Refining a nanobody against a fungal AP complex sigma subunit

Target, AP complex subunit sigma: MIHAVIIFNTSGVPRLTKFYTPIHRSSQALVRRIYSLISTRTGGLCNFLDAPELEDFLGQKDEGEKLRVVYRSYATLHFVFVVDSAESELGILDLIQACY

Starting nanobody (VHH): QVQLVESGGGLVQPRGSLRLSCAASGFTGPILLTSWYRQAPGKEREMVSTILASGSLKNYSDSVKGRFTISRDNAKNTVYLHMNSLKPEDTAVYYCNALGISEDPWGQGTQVTVSS

Predicted starting complex, target first:
């Protein structure tokens, strides 16, 4: 399931924010949390990560349906998808590649 | 100019089927995902289904799971909603919405009526 699509600049200013499931807390707080997750990752790390700390915003998931952040940084933008499925993260990364 | 055009609505009997189409044109960049929403009289617009442009990830609301299928024809830049086992509760105006890089326009809607 897709929960959110977010596009930031490199300073964490959102250019686009779209939610597809109910959010339990402030959307601004969620966006700031996602930016801090991505901005602290060094080059060479995977373009996706488990993100259990987002459950405070989006609700807890079953063991097999963990929240994940799939992202790609390109030029001055971060393209971010928040999903709760084991479905192909590579398909999301390919989609981000096609945007550029 | 950016445009979404829905089609395929109509009058159908309970347990019948329909296929809705959402044709996109005029986008200056790629479409990231496309969603179907519906709005019954006196109710709020609700999400029905969403599909990524790649087709690899799909959302369905609980009220339509197992009855509706979303699909995409990349060659035609068109998204379909296949509606089966229709119920009177599915009666609504169905809208598509496409999320691009800097735009998320809505279509004008197509009426679906399931006779009771």
């Amino acid at each position: 399931m897709i929960h959110a699509v977010i596009i930031f600049n490199t300073s964490g200013v959102p250019r686009l924010t779209k939610f597809y499931t109910p959010i339990h807390r402030s959307s601004q707080a969620l966006v700031r949390r996602i930016y801090s997750l991505i901005s602290t990752r060094t080059g060479g790390l995977c373009n996706f990560l488990d993100a259990p700390e987002l459950e405070d915003f989006l609700g807890q998931k079953d063991e097999g349906e963990k929240l994940r952040v799939v992202y790609r940084s390109y030029a001055t933008l971060h393209f971010v998808f928040v999903v709760d499925s084991a479905e192909s993260e590579l398909g999301i990364l390919d989609l981000i590649q096609a945007c550029y | 100019q950016v445009q979404l055009v829905e089609s395929g609505g109509g009058l159908v009997q309970p347990r019948g089927s329909l296929r809705l189409s959402c044709a996109a044109s005029g986008f200056t960049g790629p479409i990231l995902l496309t969603s179907w929403y519906r709005q019954a009289p006196g109710k709020e617009r609700e999400m029905v289904s969403t599909i990524l442009a790649s087709g690899s990830l799909k959302n369905y609301s609980d009220s339509v799971k197992g009855r509706f299928t979303i699909s995409r024809d990349n060659a035609k830049n068109t998204v379909y909603l296949h509606m089966n086992s229709l119920k009177p509760e599915d009666t609504a105006v169905y809208y598509c919405n496409a999320l691009g890089i800097s735009e998320d326009p809505w279509g004008q809607g197509t009426q679906v009526t399931v006779s009771s």

The site combined target helix residues I92, L95, A98 and C99, strand residues V5, I7, R15, L16, K18, F19, F79 and F81, and loop residues M1, I2, Y20, E87 and Y100. It was largely hydrophobic, with a few charged side chains. Numbering runs sequentially along each chain, without an antibody scheme. Every structure and binding outcome here was computed, not measured.

Each step changed the parent sequence, meaning the best nanobody so far, which was replaced only when a variant ranked higher. Changes came in groups, so explanations are inferences.

1. The first step made A53S and L57S in CDR2 and S102Y in CDR3. A53 had grazed target L95, L57 had rested against target I2, and S102 had lacked a steady partner. Predicted binding was stronger, and this became the parent sequence. S53 still grazed L95, S57 hydrogen-bonded to target E87, and Y102 lay against target R15. These gains apparently outweighed binder L32 loosening from target C99 and binder N59 leaving I2.

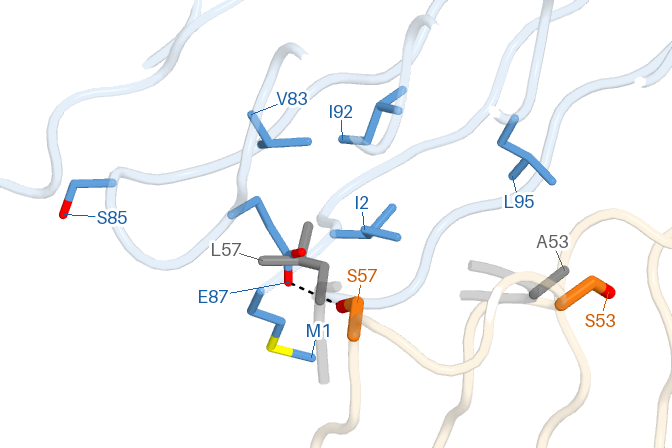
L57S and A53S near target I2, E87 and L95, with old side chains gray, new ones orange and target residues blue. These views use one predicted model apiece and draw its polar contacts as dashes; the description keeps to bonds found in a majority of the models.

2. S57A removed the hydroxyl bonded to target E87, while I101L reshaped a CDR3 side chain touching target F79 and C99. The variant ranked lower. L101 kept both partners, and A57 and binder N59 met target I2, but Y102 left target R15. Nonpolar contact with I2 may have been poor compensation for the lost hydrogen bond.

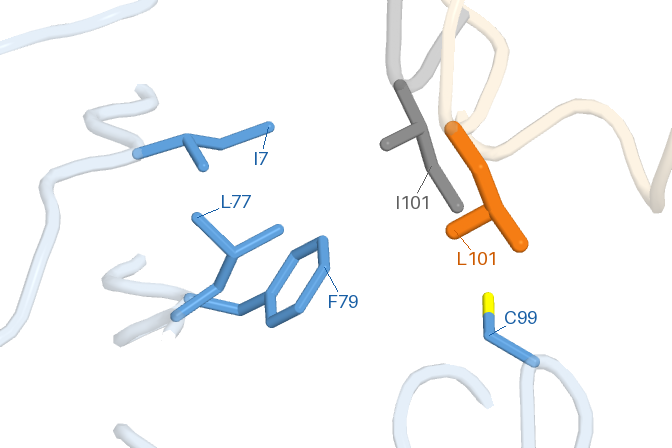
I101L near target I7, F79 and C99.

3. L33P replaced a CDR1 leucine nestled against target I2 and Y20, and S53G trimmed a serine skimming target L95. Predicted binding was far weaker, and no reliable complex emerged. Proline and glycine both alter backbone preferences, so either could have disturbed its loop.

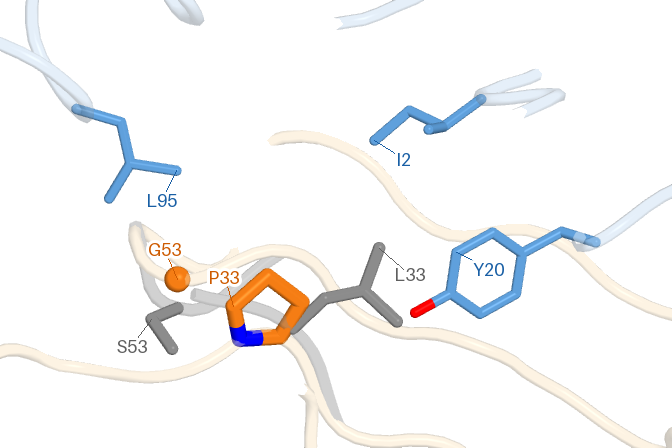
L33P and S53G overlaid on the parent complex, near target I2, Y20 and L95.

4. Next came L32M and N59V. L32 had lightly brushed target I7, L95 and C99, and N59 had leaned on target M1. The pair was predicted to diminish binding sharply. The nanobody could not be placed with confidence, leaving the cause unclear.

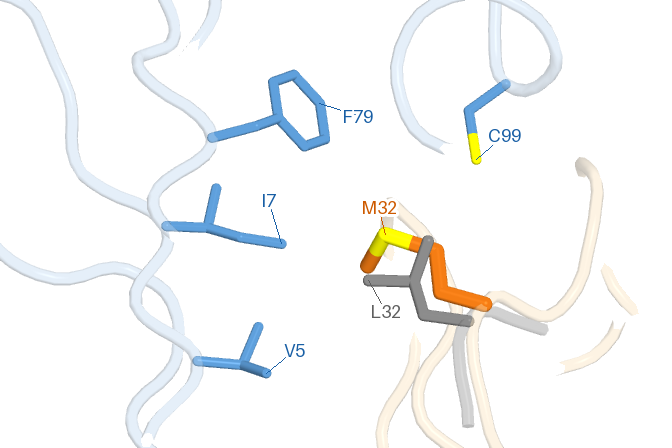
L32M near target V5, I7, F79 and C99.

5. G29S and K58P changed residues without steady target contacts, while S57L replaced the partner of target E87. This variant ranked far lower and had no dependable docking. Leucine cannot make the serine's hydrogen bond, but the starting design had docked with L57, so backbone strain from the other changes may have contributed.

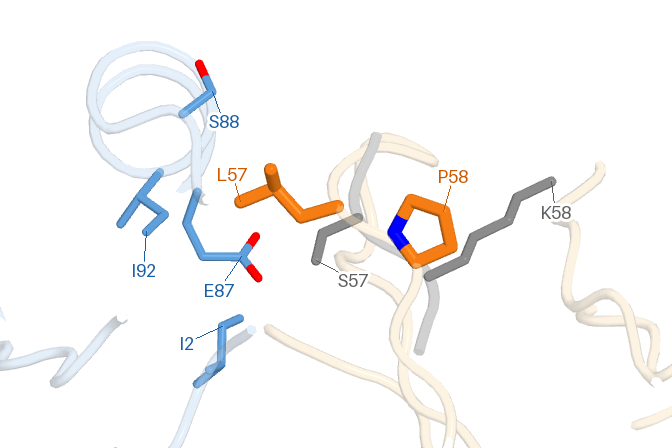
S57L and K58P near target I2, E87 and I92.

6. This step combined N59G, L99D and I101Y. N59 had touched target M1, L99 target V5, L16 and K18, and I101 target F79 and C99. The set was expected to hurt binding badly, and the binding mode was unresolved. Burying aspartate beside valine and leucine was one plausible cost, since a charge must shed water to get there.

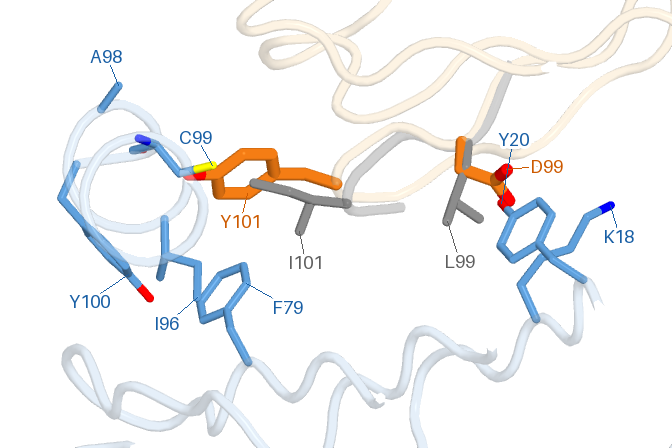
I101Y and L99D overlaid on the parent complex, near target K18, F79 and C99.

7. L99Y enlarged the residue against target V5, L16 and K18, and Y102D put an acid where the ring had met target R15. The nanobody was predicted to bind more weakly. Yet Y99 added target I7 and hydrogen bonds to the V5 and L16 backbone, while D102 formed a salt bridge with R15. The contacts did not explain the decline, though polar groups can cost more to desolvate than their bonds repay.

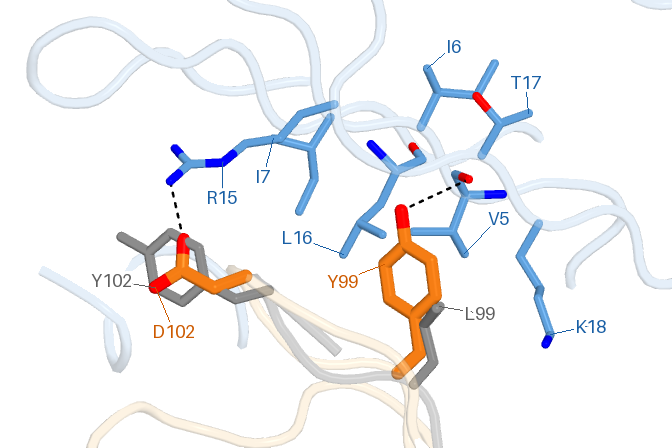
L99Y and Y102D near target V5, I7, R15 and L16.

8. S57G removed the side chain bonded to target E87, and I101Y placed a ring where isoleucine had met target F79 and C99. Predicted binding was weaker. The nanobody shifted: Y101 reached target Y74 and made a backbone hydrogen bond with target R15, but left C99. G57 only grazed target I2 and E87, and binder L99 and D104 lost their packing against target K18. The ring may have been too bulky for the original fit.

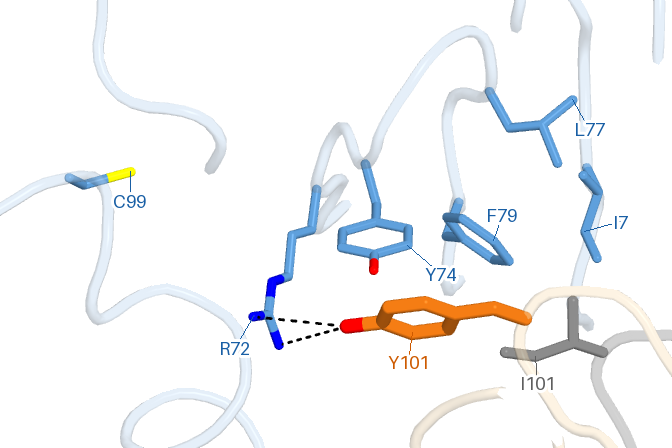
I101Y near target Y74, L77, F79 and C99.

9. L99F and Y102T replaced the leucine against target V5, L16 and K18 and the tyrosine against target R15. The ranking was essentially unchanged, and the parent sequence stayed. F99 additionally reached target I7 and T17, whereas T102 merely brushed L16. A gain at one position may have offset a loss at the other.

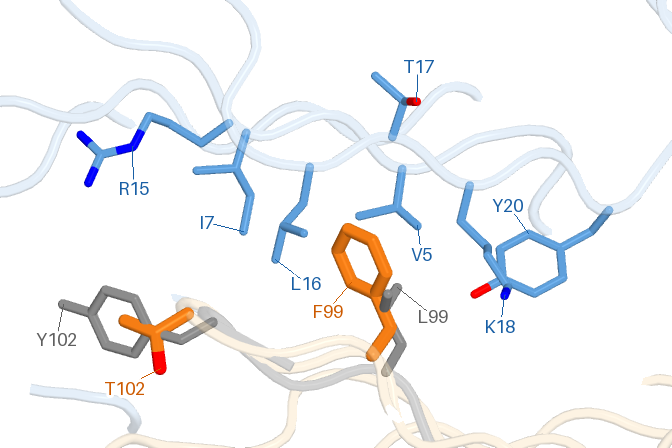
L99F and Y102T near target V5, I7, R15 and L16.

10. N97Y replaced a CDR3 asparagine hydrogen-bonded to target K18, and Y102F took the hydroxyl off the ring beside target R15. Predicted binding fell steeply, with no trustworthy arrangement of the chains. Since position 102 had tolerated threonine alongside L99F, crowding near K18 was the likelier cause.

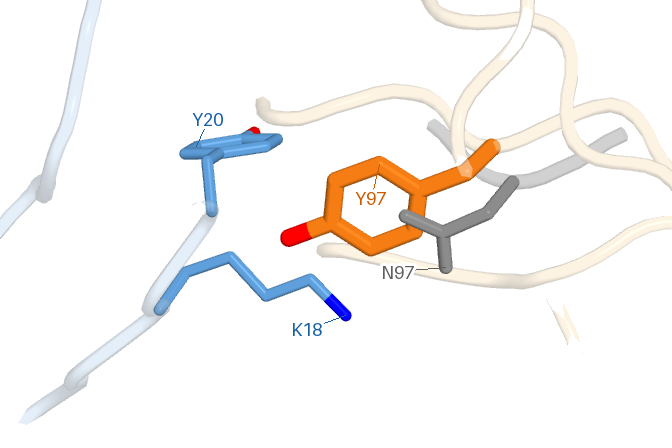
N97Y near target K18 and Y20.

11. In CDR1, I31P changed a residue with no steady partner, and L33I changed the one against target I2 and Y20. Together they were predicted to boost binding, giving a new parent sequence. I33 kept both contacts and P31 skimmed target C99. Binder L32 now settled against target F81 and C99, and binder I101 reached target Y100. A stiffer loop may have seated the neighboring hydrophobic residues better.

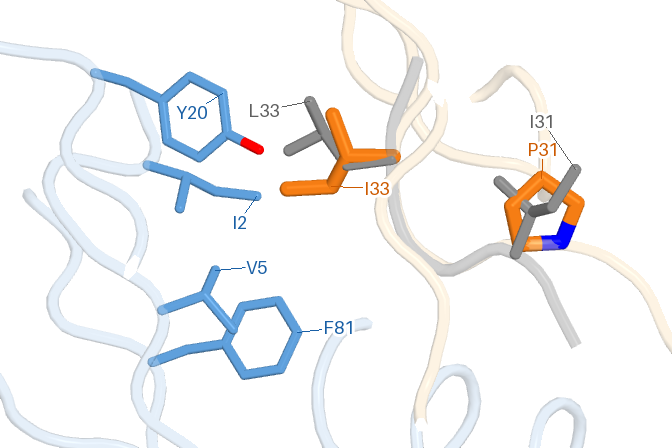
L33I and I31P near target I2, V5, Y20 and F81.

12. S57G again removed the partner of target E87, this time with I101P at the residue touching target F79, C99 and Y100. The result ranked far lower. P101 retained only F79, G57 scarcely reached E87, and binder I33 lost target I2. Proline probably could not span the patch that isoleucine had covered.

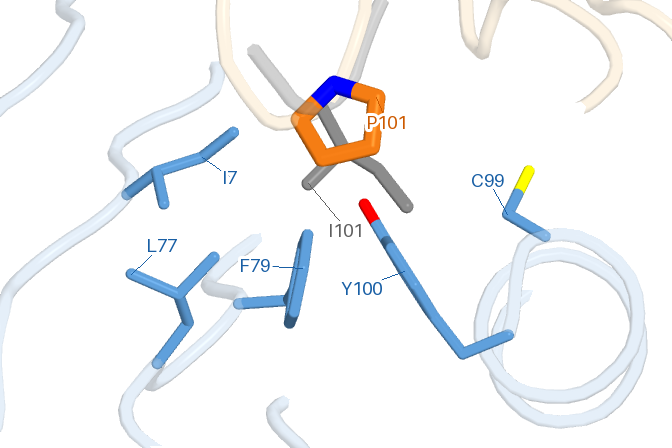
I101P near target F79, C99 and Y100.

13. S53R lengthened a residue brushing target L95 and C99, while I101L altered the one against target F79, C99 and Y100. Much weaker binding was predicted. R53 lay along L95, but L101 lost Y100, binder L32 lost target F81, and binder D104 no longer packed against target K18. A long, charged residue beside the hydrophobic helix may have unsettled the fit, as may the altered branching at 101.

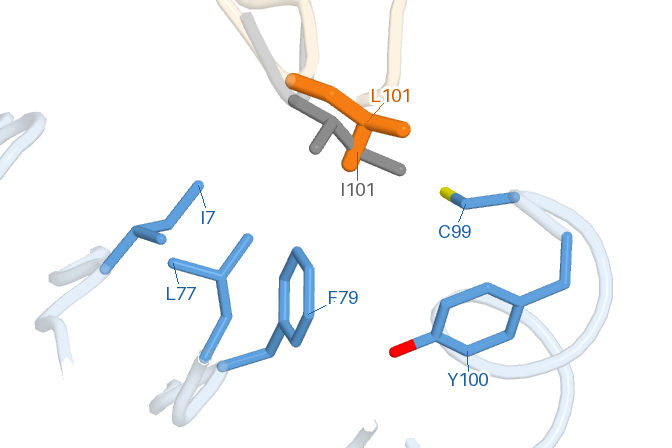
I101L near target F79, C99 and Y100.

14. S35W enlarged a CDR1 residue just touching target Y20, and L99V shortened the one against target V5, L16 and K18. These changes were expected to hurt greatly, and no convincing complex was found. Tryptophan may have lacked room, or valine may have lacked reach.

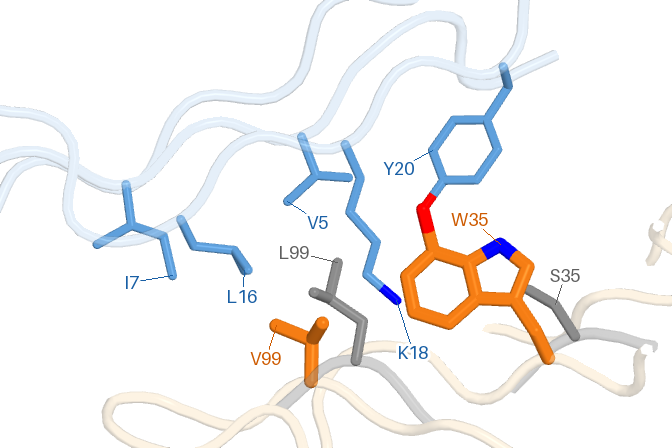
L99V and S35W near target V5, L16, K18 and Y20.

15. T34Y changed a CDR1 residue with no steady target contact, and N59H changed the one against target M1. The variant was predicted to bind more tightly and became the parent sequence. H59 still met M1, and Y34 still had no partner, so the contacts left the gain unexplained.

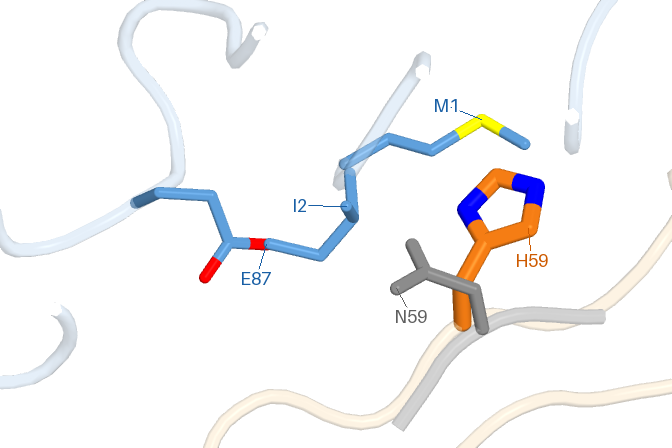
N59H near target M1, I2 and E87.

16. I33R put a charge in place of the isoleucine against target I2 and Y20, and D104Y removed CDR3's salt bridge to target K18. The design ranked much lower. It docked differently, with R33 salt-bridged to target E87 and Y104 against target M1, I2 and Y20. Losing both a hydrophobic contact and a charge pair probably undid the original orientation.

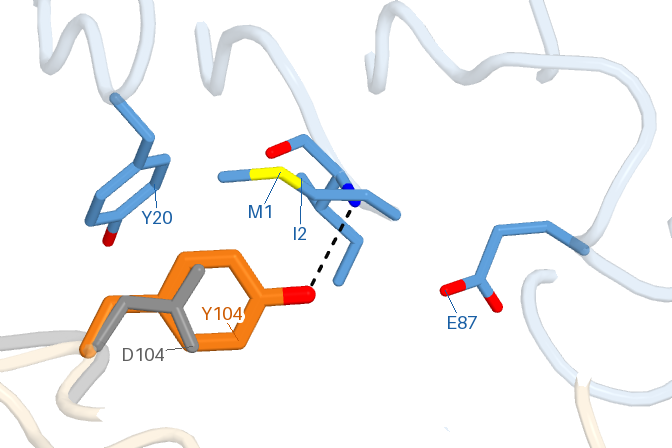
D104Y near target M1, I2, Y20 and E87, with the parent nanobody overlaid on the variant's placement.

17. D104Y, again removing the salt bridge to target K18, was paired with I33T at the contact with target I2 and Y20. Predicted binding was far weaker, and the placement was uncertain. Threonine keeps isoleucine's branching but offers less nonpolar surface, which may have compounded the lost charge.

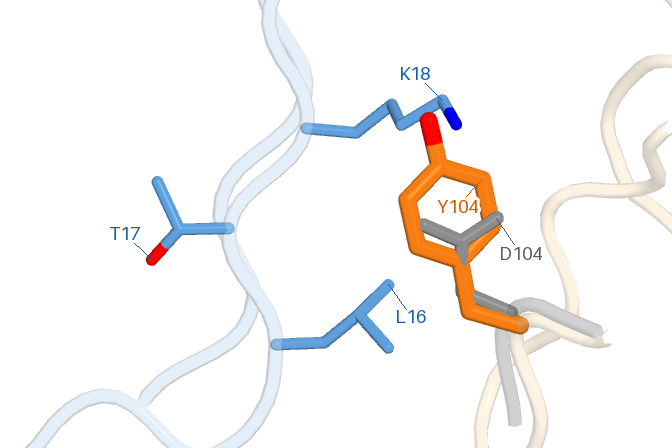
D104Y overlaid on the parent complex, near target L16, T17 and K18.

18. I33H, S35K and G100P replaced residues that had, respectively, rested on target I2 and Y20, grazed Y20, and grazed target L16. The combination was predicted to diminish binding severely, yielding no credible complex. Polar groups near Y20 or a constrained CDR3 backbone could each have been responsible.

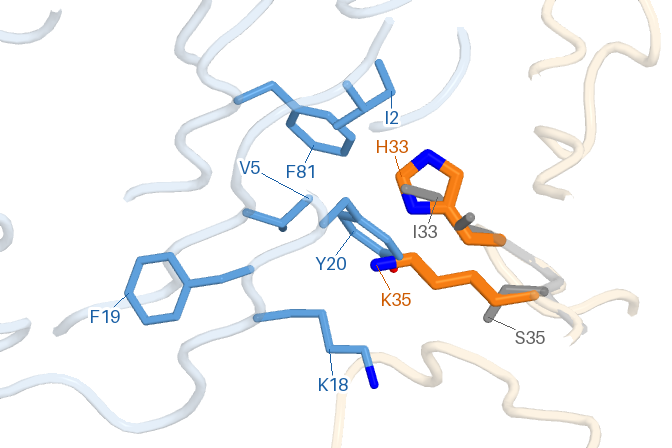
I33H and S35K overlaid on the parent complex, near target I2, K18 and Y20.

The best design came from step 15 and carried I31P, L33I, T34Y, A53S, L57S, N59H and S102Y. It ranked far higher than the start, with a confidently predicted interface.

Final nanobody: QVQLVESGGGLVQPRGSLRLSCAASGFTGPPLIYSWYRQAPGKEREMVSTILSSGSSKHYSDSVKGRFTISRDNAKNTVYLHMNSLKPEDTAVYYCNALGIYEDPWGQGTQVTVSS

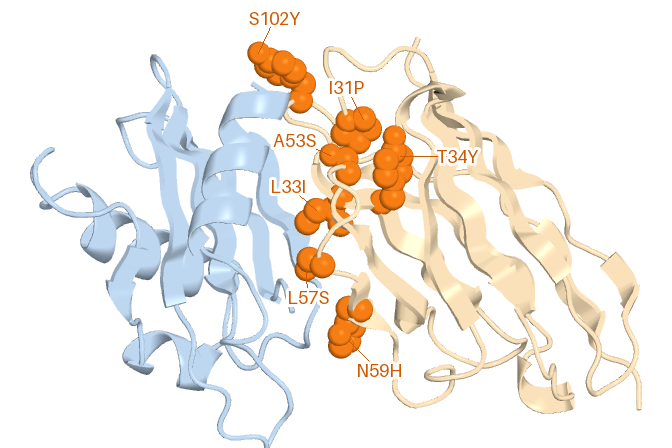
The final complex, with the target pale blue, the nanobody pale orange and side chains differing from the start as orange spheres.

The predictions favored a hydrophobic center of moderately sized side chains. Binder P30, L32, L52 and I101 covered the target's helix face at L95 and C99, with L32 also reaching target F81 and I101 target F79 and Y100. Isoleucine or leucine at 33 suited target I2 and Y20, while leucine at 99, or possibly phenylalanine, suited target V5 and L16. Around this center, they favored binder S57 for target E87, N97 and D104 for target K18, Y102 against target R15, and H59 against target M1.

With the caveat that no change was tested alone, the predictions argued against polar residues or proline at 33, bulk at 35 or 97, a short or charged residue at 99, and replacing S57, I101 or D104. Extra hydrogen bonds and salt bridges did not by themselves make predicted binding stronger.